Fitting a nanobody to an Hpt domain

A lysine near the target's N-terminus, with its long hydrocarbon stem and charged tip, touches two loops of the starting nanobody. The target is an Hpt domain-containing protein from Pseudobutyrivibrio.

Target sequence: MNINKIELSKVDGISLMDGLQYCGSLKDFDKFLEAFYTDIEDNANTLEDAYQKANIELFTIKVHALKTSARMIGAKELSEEARLLEVSGKSANMPYIDANIDSFLSLYRSYSIKLASYMTEKQRLKAIKKPITEDELEDAYSALREVCSSMDYGAVEMILEELSTYQLPEVDQKQIADFKTHFHKLEWDEMERTLMV

Starting nanobody: QVQLQESGGGLVQPGGSLRLSCAASGLTISDYLASWYRQAPGKERELVATTIGDDDDAQYADSVKGRFTISRDNAKNTVSLQMNSLKPEDTAVYYCNLEPLDFLDDDSYWGQGTQVTVSS

This is the structural model for those sequences.
């Protein structure tokens, strides 16, 4: 079970259902969610500054964009509040904006906290190496044998670098470690012998 | 080879119930986000229910909330959709969908679809 997905389904103020529906896939939803999270501080500050300087045109453009990005990630309340601010900006309804801007910015900035646990777990899971399949492992051994017989130093480095992104079975971890030891000494015959097992 | 086999569709009267099942082979469903989608003739496919695997984490479209229940049985490697109080507007082809929980993987899997028809 991927713990990131469990945490995402329980994030206050986010509808996983709506996010999946609008984005079309979990992969795309996650991309939009990360972009939304990354931009919170800068966008909130820009919106606040536009309001303080009475730049109603920029304010309206920014809440319009936020309405859309909030909808894409299933943040229904945030999207609706942004929509009401957009309508007010278009009609120069300053009393509404004045009365609601502080609570809106507080709501928007709260997503930094609401999404923090998900983003932290996402970074932790990125560090977990994917298990190598039997076919991938055999392909890697075959590639190493081929490049080893031609003494292609750069190709060996590339294959070893790729292998390092996977979780290998314990036996194969040891075999690759032995291979690496001989590689660092440029013992090509010993490298080939390691792969014959 | 990954295969999803859907079953349980059919014709039912309004107010009736059906239970859809999606049996997976070639993968372990606990590694996937499990969803049911439906598509009525002439309409876009819509997400009906989704779950990551915890019974309390299931989410539903507003149109089916309170009537439909998604569940999964990891021992049988199946995903199910219990549909109660069926209405004519629930008539559609229903599809099982599994998306990997690894965000870097593009692959998702779909069943062939099973027809649900709610009619007098």
């Amino acid at each position: 079970m991927n713990i990131n997905k469990i945490e995402l389904s329980k994030v206050d103020g986010i509808s996983l259902m709506d996010g999946l529906q609008y984005c079309g896939s979990l992969k795309d939803f996650d991309k939009f969610l990360e972009a939304f999270y990354t931009d919170i501080e800068d966008n909130a500050n820009t919106l606040e500054d536009a309001y303080q300087k009475a730049n109603i045109e920029l304010f309206t453009i920014k809440v319009h964009a936020l309405k859309t990005s909030a909808r894409m990630i299933g943040a229904k309340e945030l999207s609706e509040e942004a929509r009401l601010l957009e309508v007010s900006g278009k009609s120069a309804n300053m009393p509404y904006i004045d009365a609601n801007i502080d609570s809106f910015l507080s709501l928007y900035r709260s997503y930094s906290i609401k999404l923090a646990s998900y983003m932290t777990e996402k970074q932790r899971l990125k560090a977990i190496k994917k298990p190598i399949t039997e076919d991938e492992l055999e392909d890697a051994y075959s590639a190493l044998r081929e490049v080893c017989s031609s003494m292609d130093y750069g190709a060996v480095e590339m294959i070893l670098e790729e292998l390092s992104t996977y979780q290998l079975p314990e036996v194969d971890q040891k075999q690759i470690a032995d291979f690496k030891t001989h590689f660092h000494k440029l013992e090509w015959d010993e490298m080939e012998r390691t792969l014959m097992v | 080879q990954v295969q999803l086999q859907e079953s349980g569709g059919g014709l039912v009267q309004p107010g009736g119930s059906l239970r859809l099942s999606c049996a997976a082979s070639g993968l372990t469903i606990s590694d996937y986000l499990a969803s049911w989608y439906r598509q009525a003739p002439g309409k876009e496919r819509e997400l009906v229910a989704t779950t990551i695997g915890d019974d309390d984490d299931a989410q539903y479209a507003d149109s089916v909330k309170g009537r439909f229940t998604i569940s999964r049985d990891n021992a049988k490697n199946t995903v199910s959709l219990q549909m109660n109080s069926l209405k004519p507007e629930d008539t559609a082809v229903y599809y099982c969908n599994l998306e990997p929980l690894d965000f870097l993987d593009d692959d998702s899997y779909w069943g062939q679809g099973t027809q649900v028809t709610v009619s007098s």

All structures and outcomes here are computed, not measured. Numbering runs sequentially along each chain, without an antibody scheme. Each candidate mutates the reference, the best nanobody so far, and its mutations carry forward only if it becomes the new reference.

1. Problem: What happens with isoleucine in place of Leu33 (CDR1), tyrosine in place of Phe103 and phenylalanine in place of Leu104 (both CDR3)? Solution: The modelled interaction is essentially unchanged, so the reference stays. The new rings reach target Lys122, Leu125, Lys126 and Lys129, but Ile33 loses target Leu20. Gains and losses may cancel.

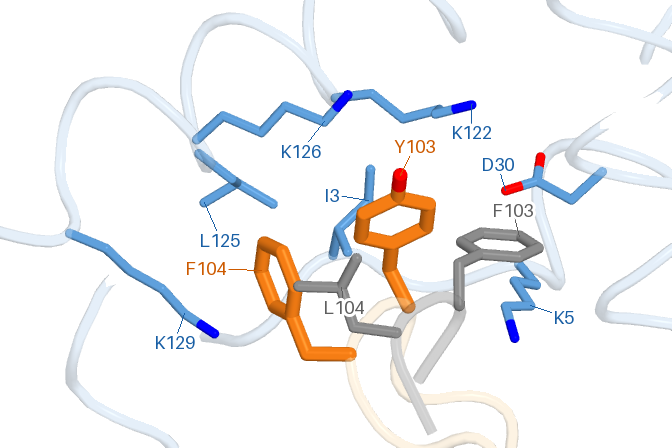
Tyr103 and Phe104 with target Lys122, Leu125 and Lys129; old side chains are gray, new ones orange and target residues blue. Here and below, any dashes link polar atoms that lie close in one sampled model; the discussion ignores those that don't recur across predictions.

2. Problem: What about glutamate in place of Gly53 (CDR2) and serine in place of Asp102 (CDR3)? Solution: The pair is predicted to stabilize the complex and becomes the reference. Glu53 packs against target Ile6, where glycine had no steady contact, while Ser102 only grazes the target. The pose shifts, and binder Leu101 gains a backbone-to-backbone hydrogen bond with target Lys5. This reseating may matter more than either side chain.

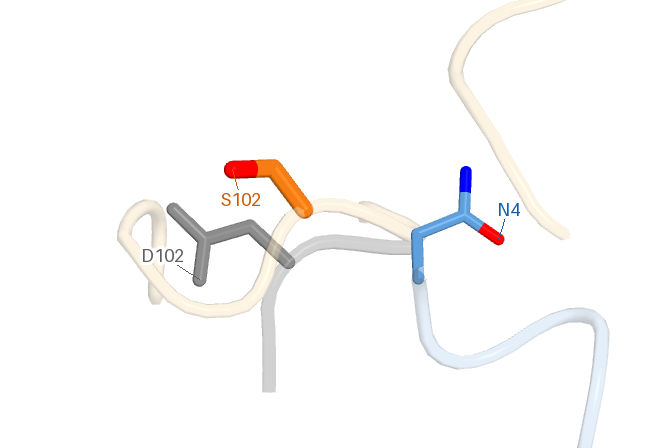
Serine in place of Asp102, with target Asn4.

3. Problem: How does CDR3 take tyrosine in place of both Glu99 and Phe103? Solution: The modelled interaction gets much weaker. Tyr99 trades glutamate's hydrogen bond to the backbone of target Leu26 for one to Lys27. Tyr103 loses target Ile3, Lys5 and Tyr118, so either site could be responsible.

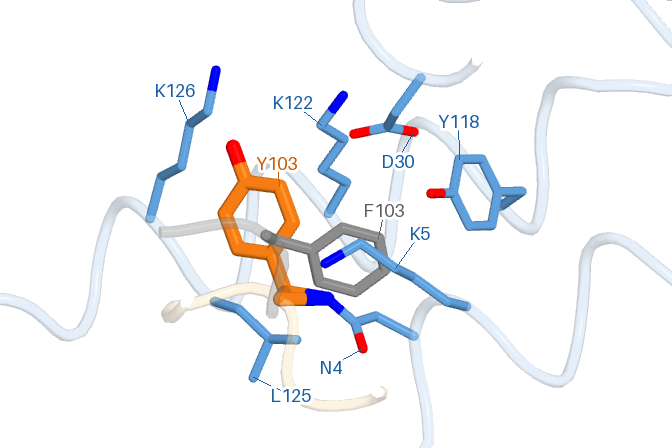
Tyrosine in place of Phe103, with target Tyr118, Lys122 and Leu125.

4. Problem: And tyrosine in place of Phe103 with valine in place of Asp105, also in CDR3? Solution: This is predicted to destabilize the complex. Tyr103 hydrogen-bonds to target Tyr118 but gives up Ile3 and Leu125, while Val105 makes no steady contact. The hydroxyl may not repay the lost hydrophobic packing.

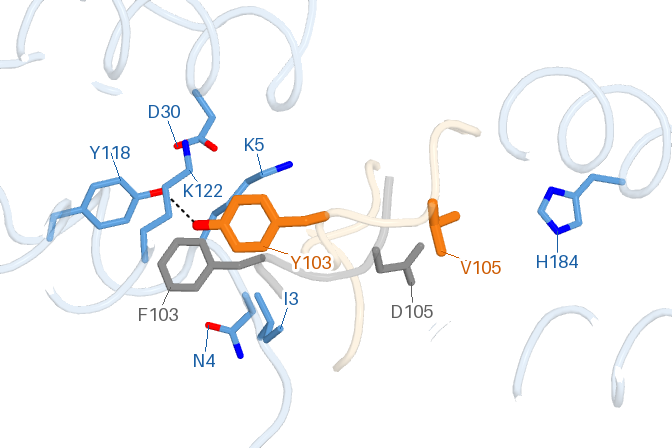
Tyr103 and Val105, with target Ile3, Tyr118 and Lys122.

5. Problem: What follows from proline in place of Ile52 and glycine in place of Asp54 (CDR2), plus glutamate in place of Leu104? Solution: The modelled interaction gets stronger, making this the reference. Pro52 keeps target Ile6 and Leu16 and adds Ser9, while position 54 remains out of contact. Glu104 still packs on target Lys129 and adds a salt bridge that leucine cannot form. Both closer packing and charge pairing plausibly help.

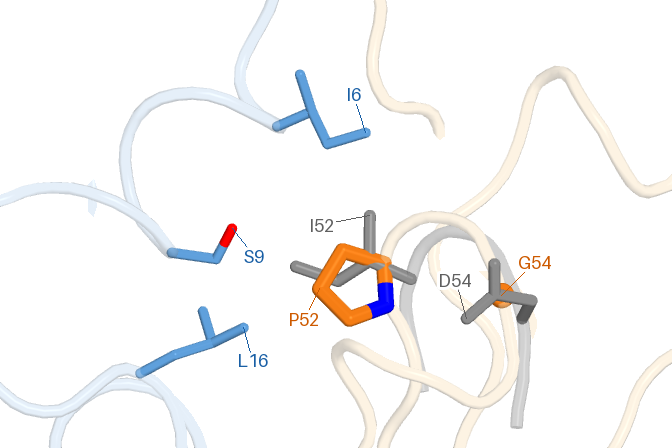
Pro52 and Gly54, with target Ile6, Ser9 and Leu16.

6. Problem: What about methionine in place of Leu33, with tyrosine in place of Thr50 and leucine in place of Gln59 in CDR2? Solution: A large destabilization of the complex is predicted. Met33 keeps leucine's partners and Tyr50 adds target Leu16, but Leu59 barely reaches target Met17, and binder Leu101 slips off target Lys5. The bulky ring may crowd this hydrophobic patch.

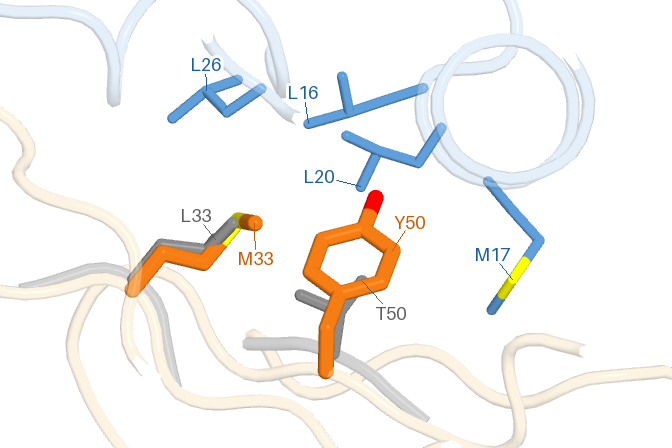
Tyr50 and Met33, with target Leu16, Met17, Leu20 and Leu26.

7. Problem: How does CDR3 fare with glycine in place of Pro100, asparagine in place of Leu101 and threonine in place of Ser102? Solution: The modelled interaction weakens. Asn101 keeps the backbone bond to target Lys5 but stops packing against it. Glycine may loosen the loop, and binder Glu53 now lies near the like-charged target Glu7.

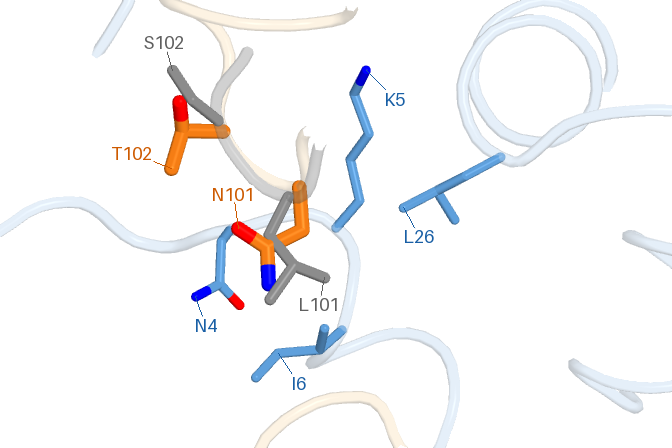
Asn101 and Thr102, with target Asn4, Lys5 and Ile6.

8. Problem: What comes of serine in place of Glu53, aspartate in place of Leu101 and histidine in place of Asp107 (CDR3)? Solution: Together they are predicted to destabilize the complex. Asp101 hydrogen-bonds to target Asn4 but loses packing on Lys5. Ser53 barely reaches target Ile6, and His107 drops aspartate's hydrogen bond to target His184. One new bond apparently cannot cover these losses.

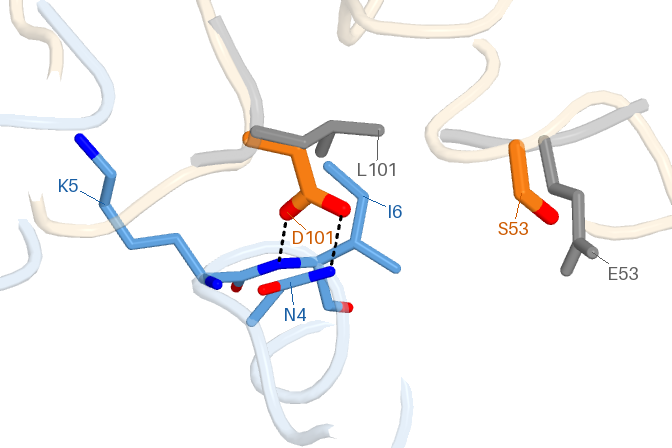
Asp101 and Ser53, with target Asn4, Lys5 and Ile6.

9. Problem: What about tryptophan in place of Glu99 and asparagine in place of Glu104? Solution: The modelled interaction becomes far weaker. Trp99 still packs on target Ser25 and Leu26 but lacks the hydrogen bond to Leu26's backbone. Neutral Asn104 loses the salt bridge to target Lys129, so two likely polar anchors disappear together.

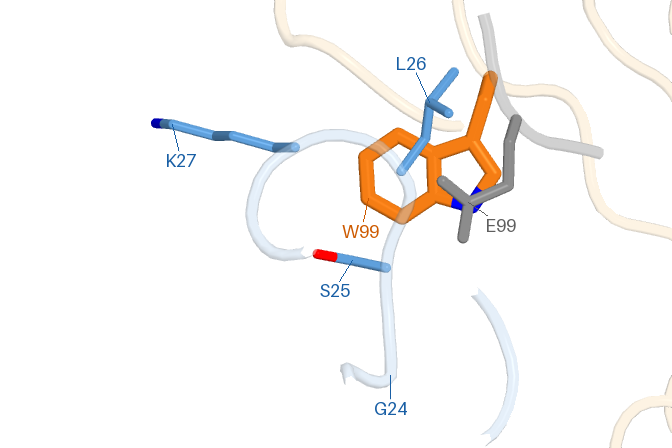
Tryptophan in place of Glu99, with target Ser25 and Leu26.

10. Problem: And serine in place of Glu99, aspartate in place of Leu101 and tyrosine in place of Asp105? Solution: These are predicted to destabilize the complex greatly. The pose shifts, the shorter Ser99 only brushes target Leu26, and Asp101 loses the backbone bond to target Lys5. Tyr105 reaches target Ser164 and Lys180, evidently too little compensation.

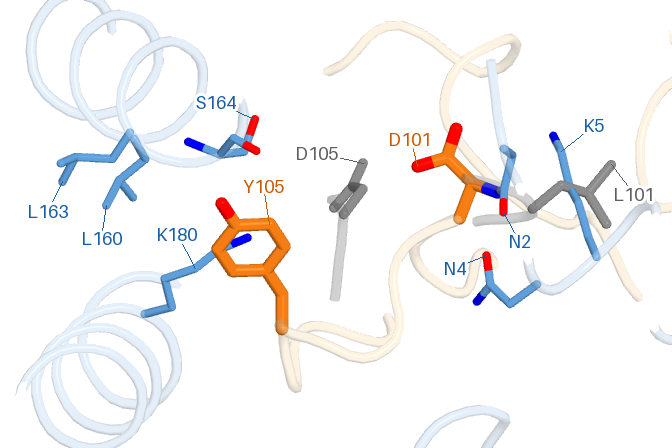
Asp101 and Tyr105, with target Lys5, Ser164 and Lys180.

11. Problem: What happens with leucine in place of Glu99 and asparagine in place of Tyr109, at the end of CDR3? Solution: The modelled interaction weakens sharply. Leucine's side chain cannot hydrogen-bond to target Leu26, and in the shifted pose binder Leu101 loses its bond to target Lys5. Tyr109 was barely in contact, which makes position 99 the likelier cause.

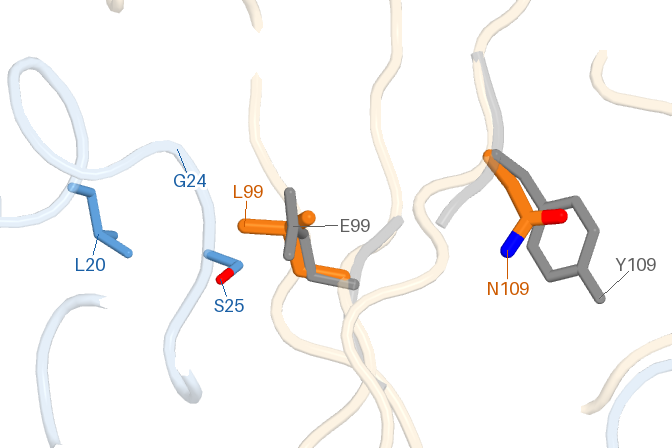
Leu99 and Asn109, with target Leu20, Gly24 and Ser25.

12. Problem: How about tyrosine in place of Thr50 and valine in place of Ser102? Solution: The prediction is a destabilized complex. Position 102 stays peripheral, while Tyr50 adds target Leu16 and a hydrogen bond to the backbone of Met17. However, binder Leu33 loses target Leu20 and binder Gln59 loses Met17, suggesting that the ring displaces its neighbors.

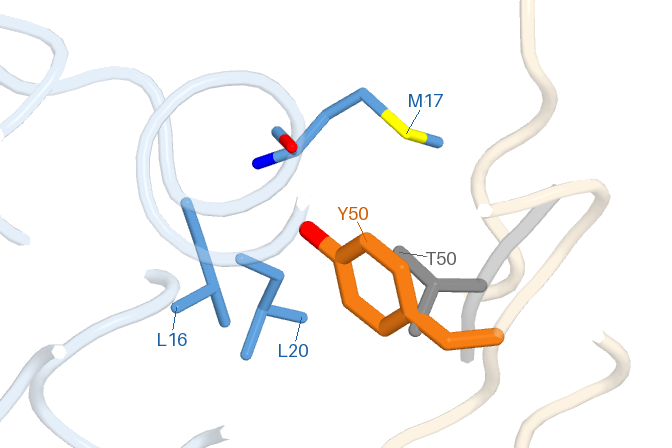
Tyrosine in place of Thr50, with target Leu16, Met17 and Leu20.

13. Problem: What of isoleucine in place of Leu33 and tyrosine in place of Leu101? Solution: The modelled interaction gets much weaker. Ile33 again loses target Leu20. Tyr101 touches target Lys5 but loses Asn4, Ile6 and the backbone bond as the pose shifts, perhaps because the ring fits poorly where leucine sat.

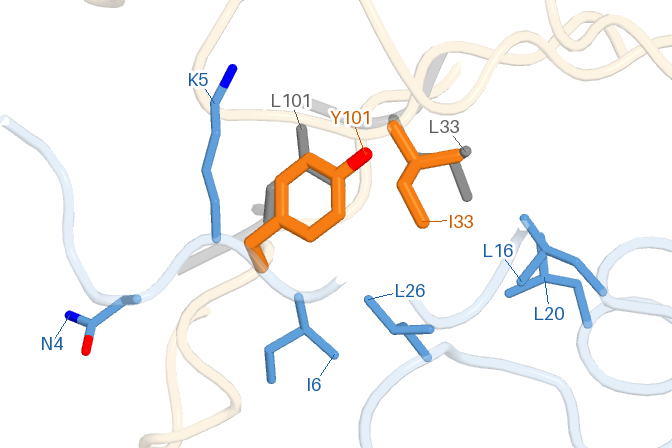
Tyr101 and Ile33, with target Lys5, Ile6, Leu20 and Leu26.

14. Problem: What about proline in place of Leu101, arginine in place of Ser102 and glutamate in place of Asp106, all in CDR3? Solution: This combination is predicted to destabilize the complex. Proline has no backbone NH to donate, which may explain the lost bond to target Lys5. The pose shifts, Arg102 finds no steady partner, and Glu106 cedes the salt bridge with target Lys27 to binder Asp107.

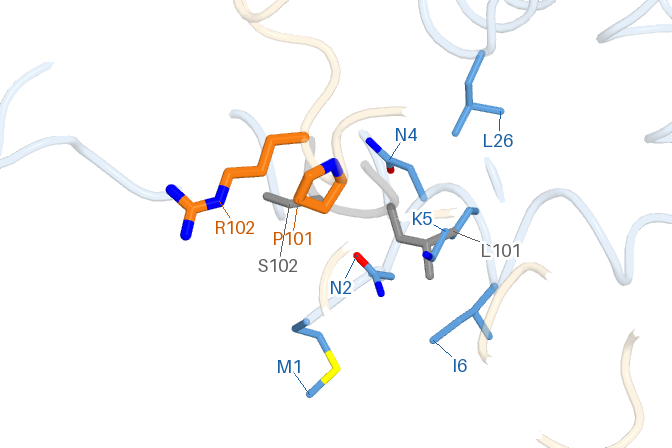
Pro101 and Arg102, with target Asn2, Asn4 and Lys5.

15. Problem: What results from tyrosine in place of Phe103, histidine in place of Glu104 and tryptophan in place of Asp106? Solution: The modelled interaction is weaker. Tyr103 keeps most of its packing and hydrogen-bonds to target Tyr118. The salt bridges to target Lys129 and Lys27 both vanish with the acidic side chains, probably the larger cost.

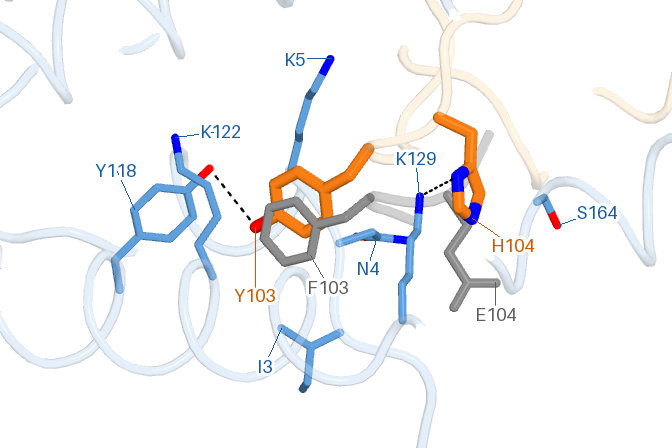
Tyr103 and His104, with target Tyr118, Lys122 and Lys129.

The best design is candidate 5, carrying Pro52, Glu53, Gly54, Ser102 and Glu104. Its modelled interaction is far stronger than the starting nanobody's, and its interface is confidently predicted.

Final nanobody: QVQLQESGGGLVQPGGSLRLSCAASGLTISDYLASWYRQAPGKERELVATTPEGDDDAQYADSVKGRFTISRDNAKNTVSLQMNSLKPEDTAVYYCNLEPLSFEDDDSYWGQGTQVTVSS

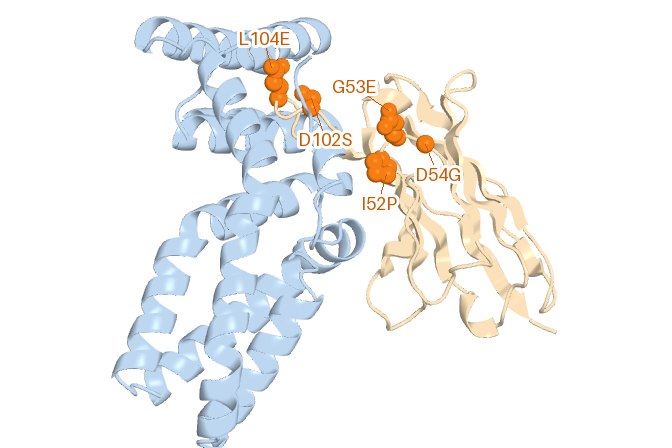
The final complex, with the target pale blue, the binder pale orange and the mutated side chains as orange spheres.

What does this target want? Mutations always came in groups, so single-position preferences are inferences. The predictions favor modest side chains against the target's hydrophobic residues: binder Leu33, Leu47 and Thr50 over the Met17, Leu20 and Leu26 patch, and Pro52 and Glu53 against Ile6. In CDR3, they favor Leu101, with both packing and a backbone bond to target Lys5, and Phe103 among target Ile3, Tyr118, Lys122 and Leu125.

They also favor acids with specific partners: binder Glu99 at the backbone of target Leu26, Glu104 at Lys129, Asp106 at Lys27 and Asp107 at His184. They argue against replacing Glu99, putting a bulky ring at 50, using polar, aromatic or proline residues at 101, or trading established contacts for an extra hydrogen bond.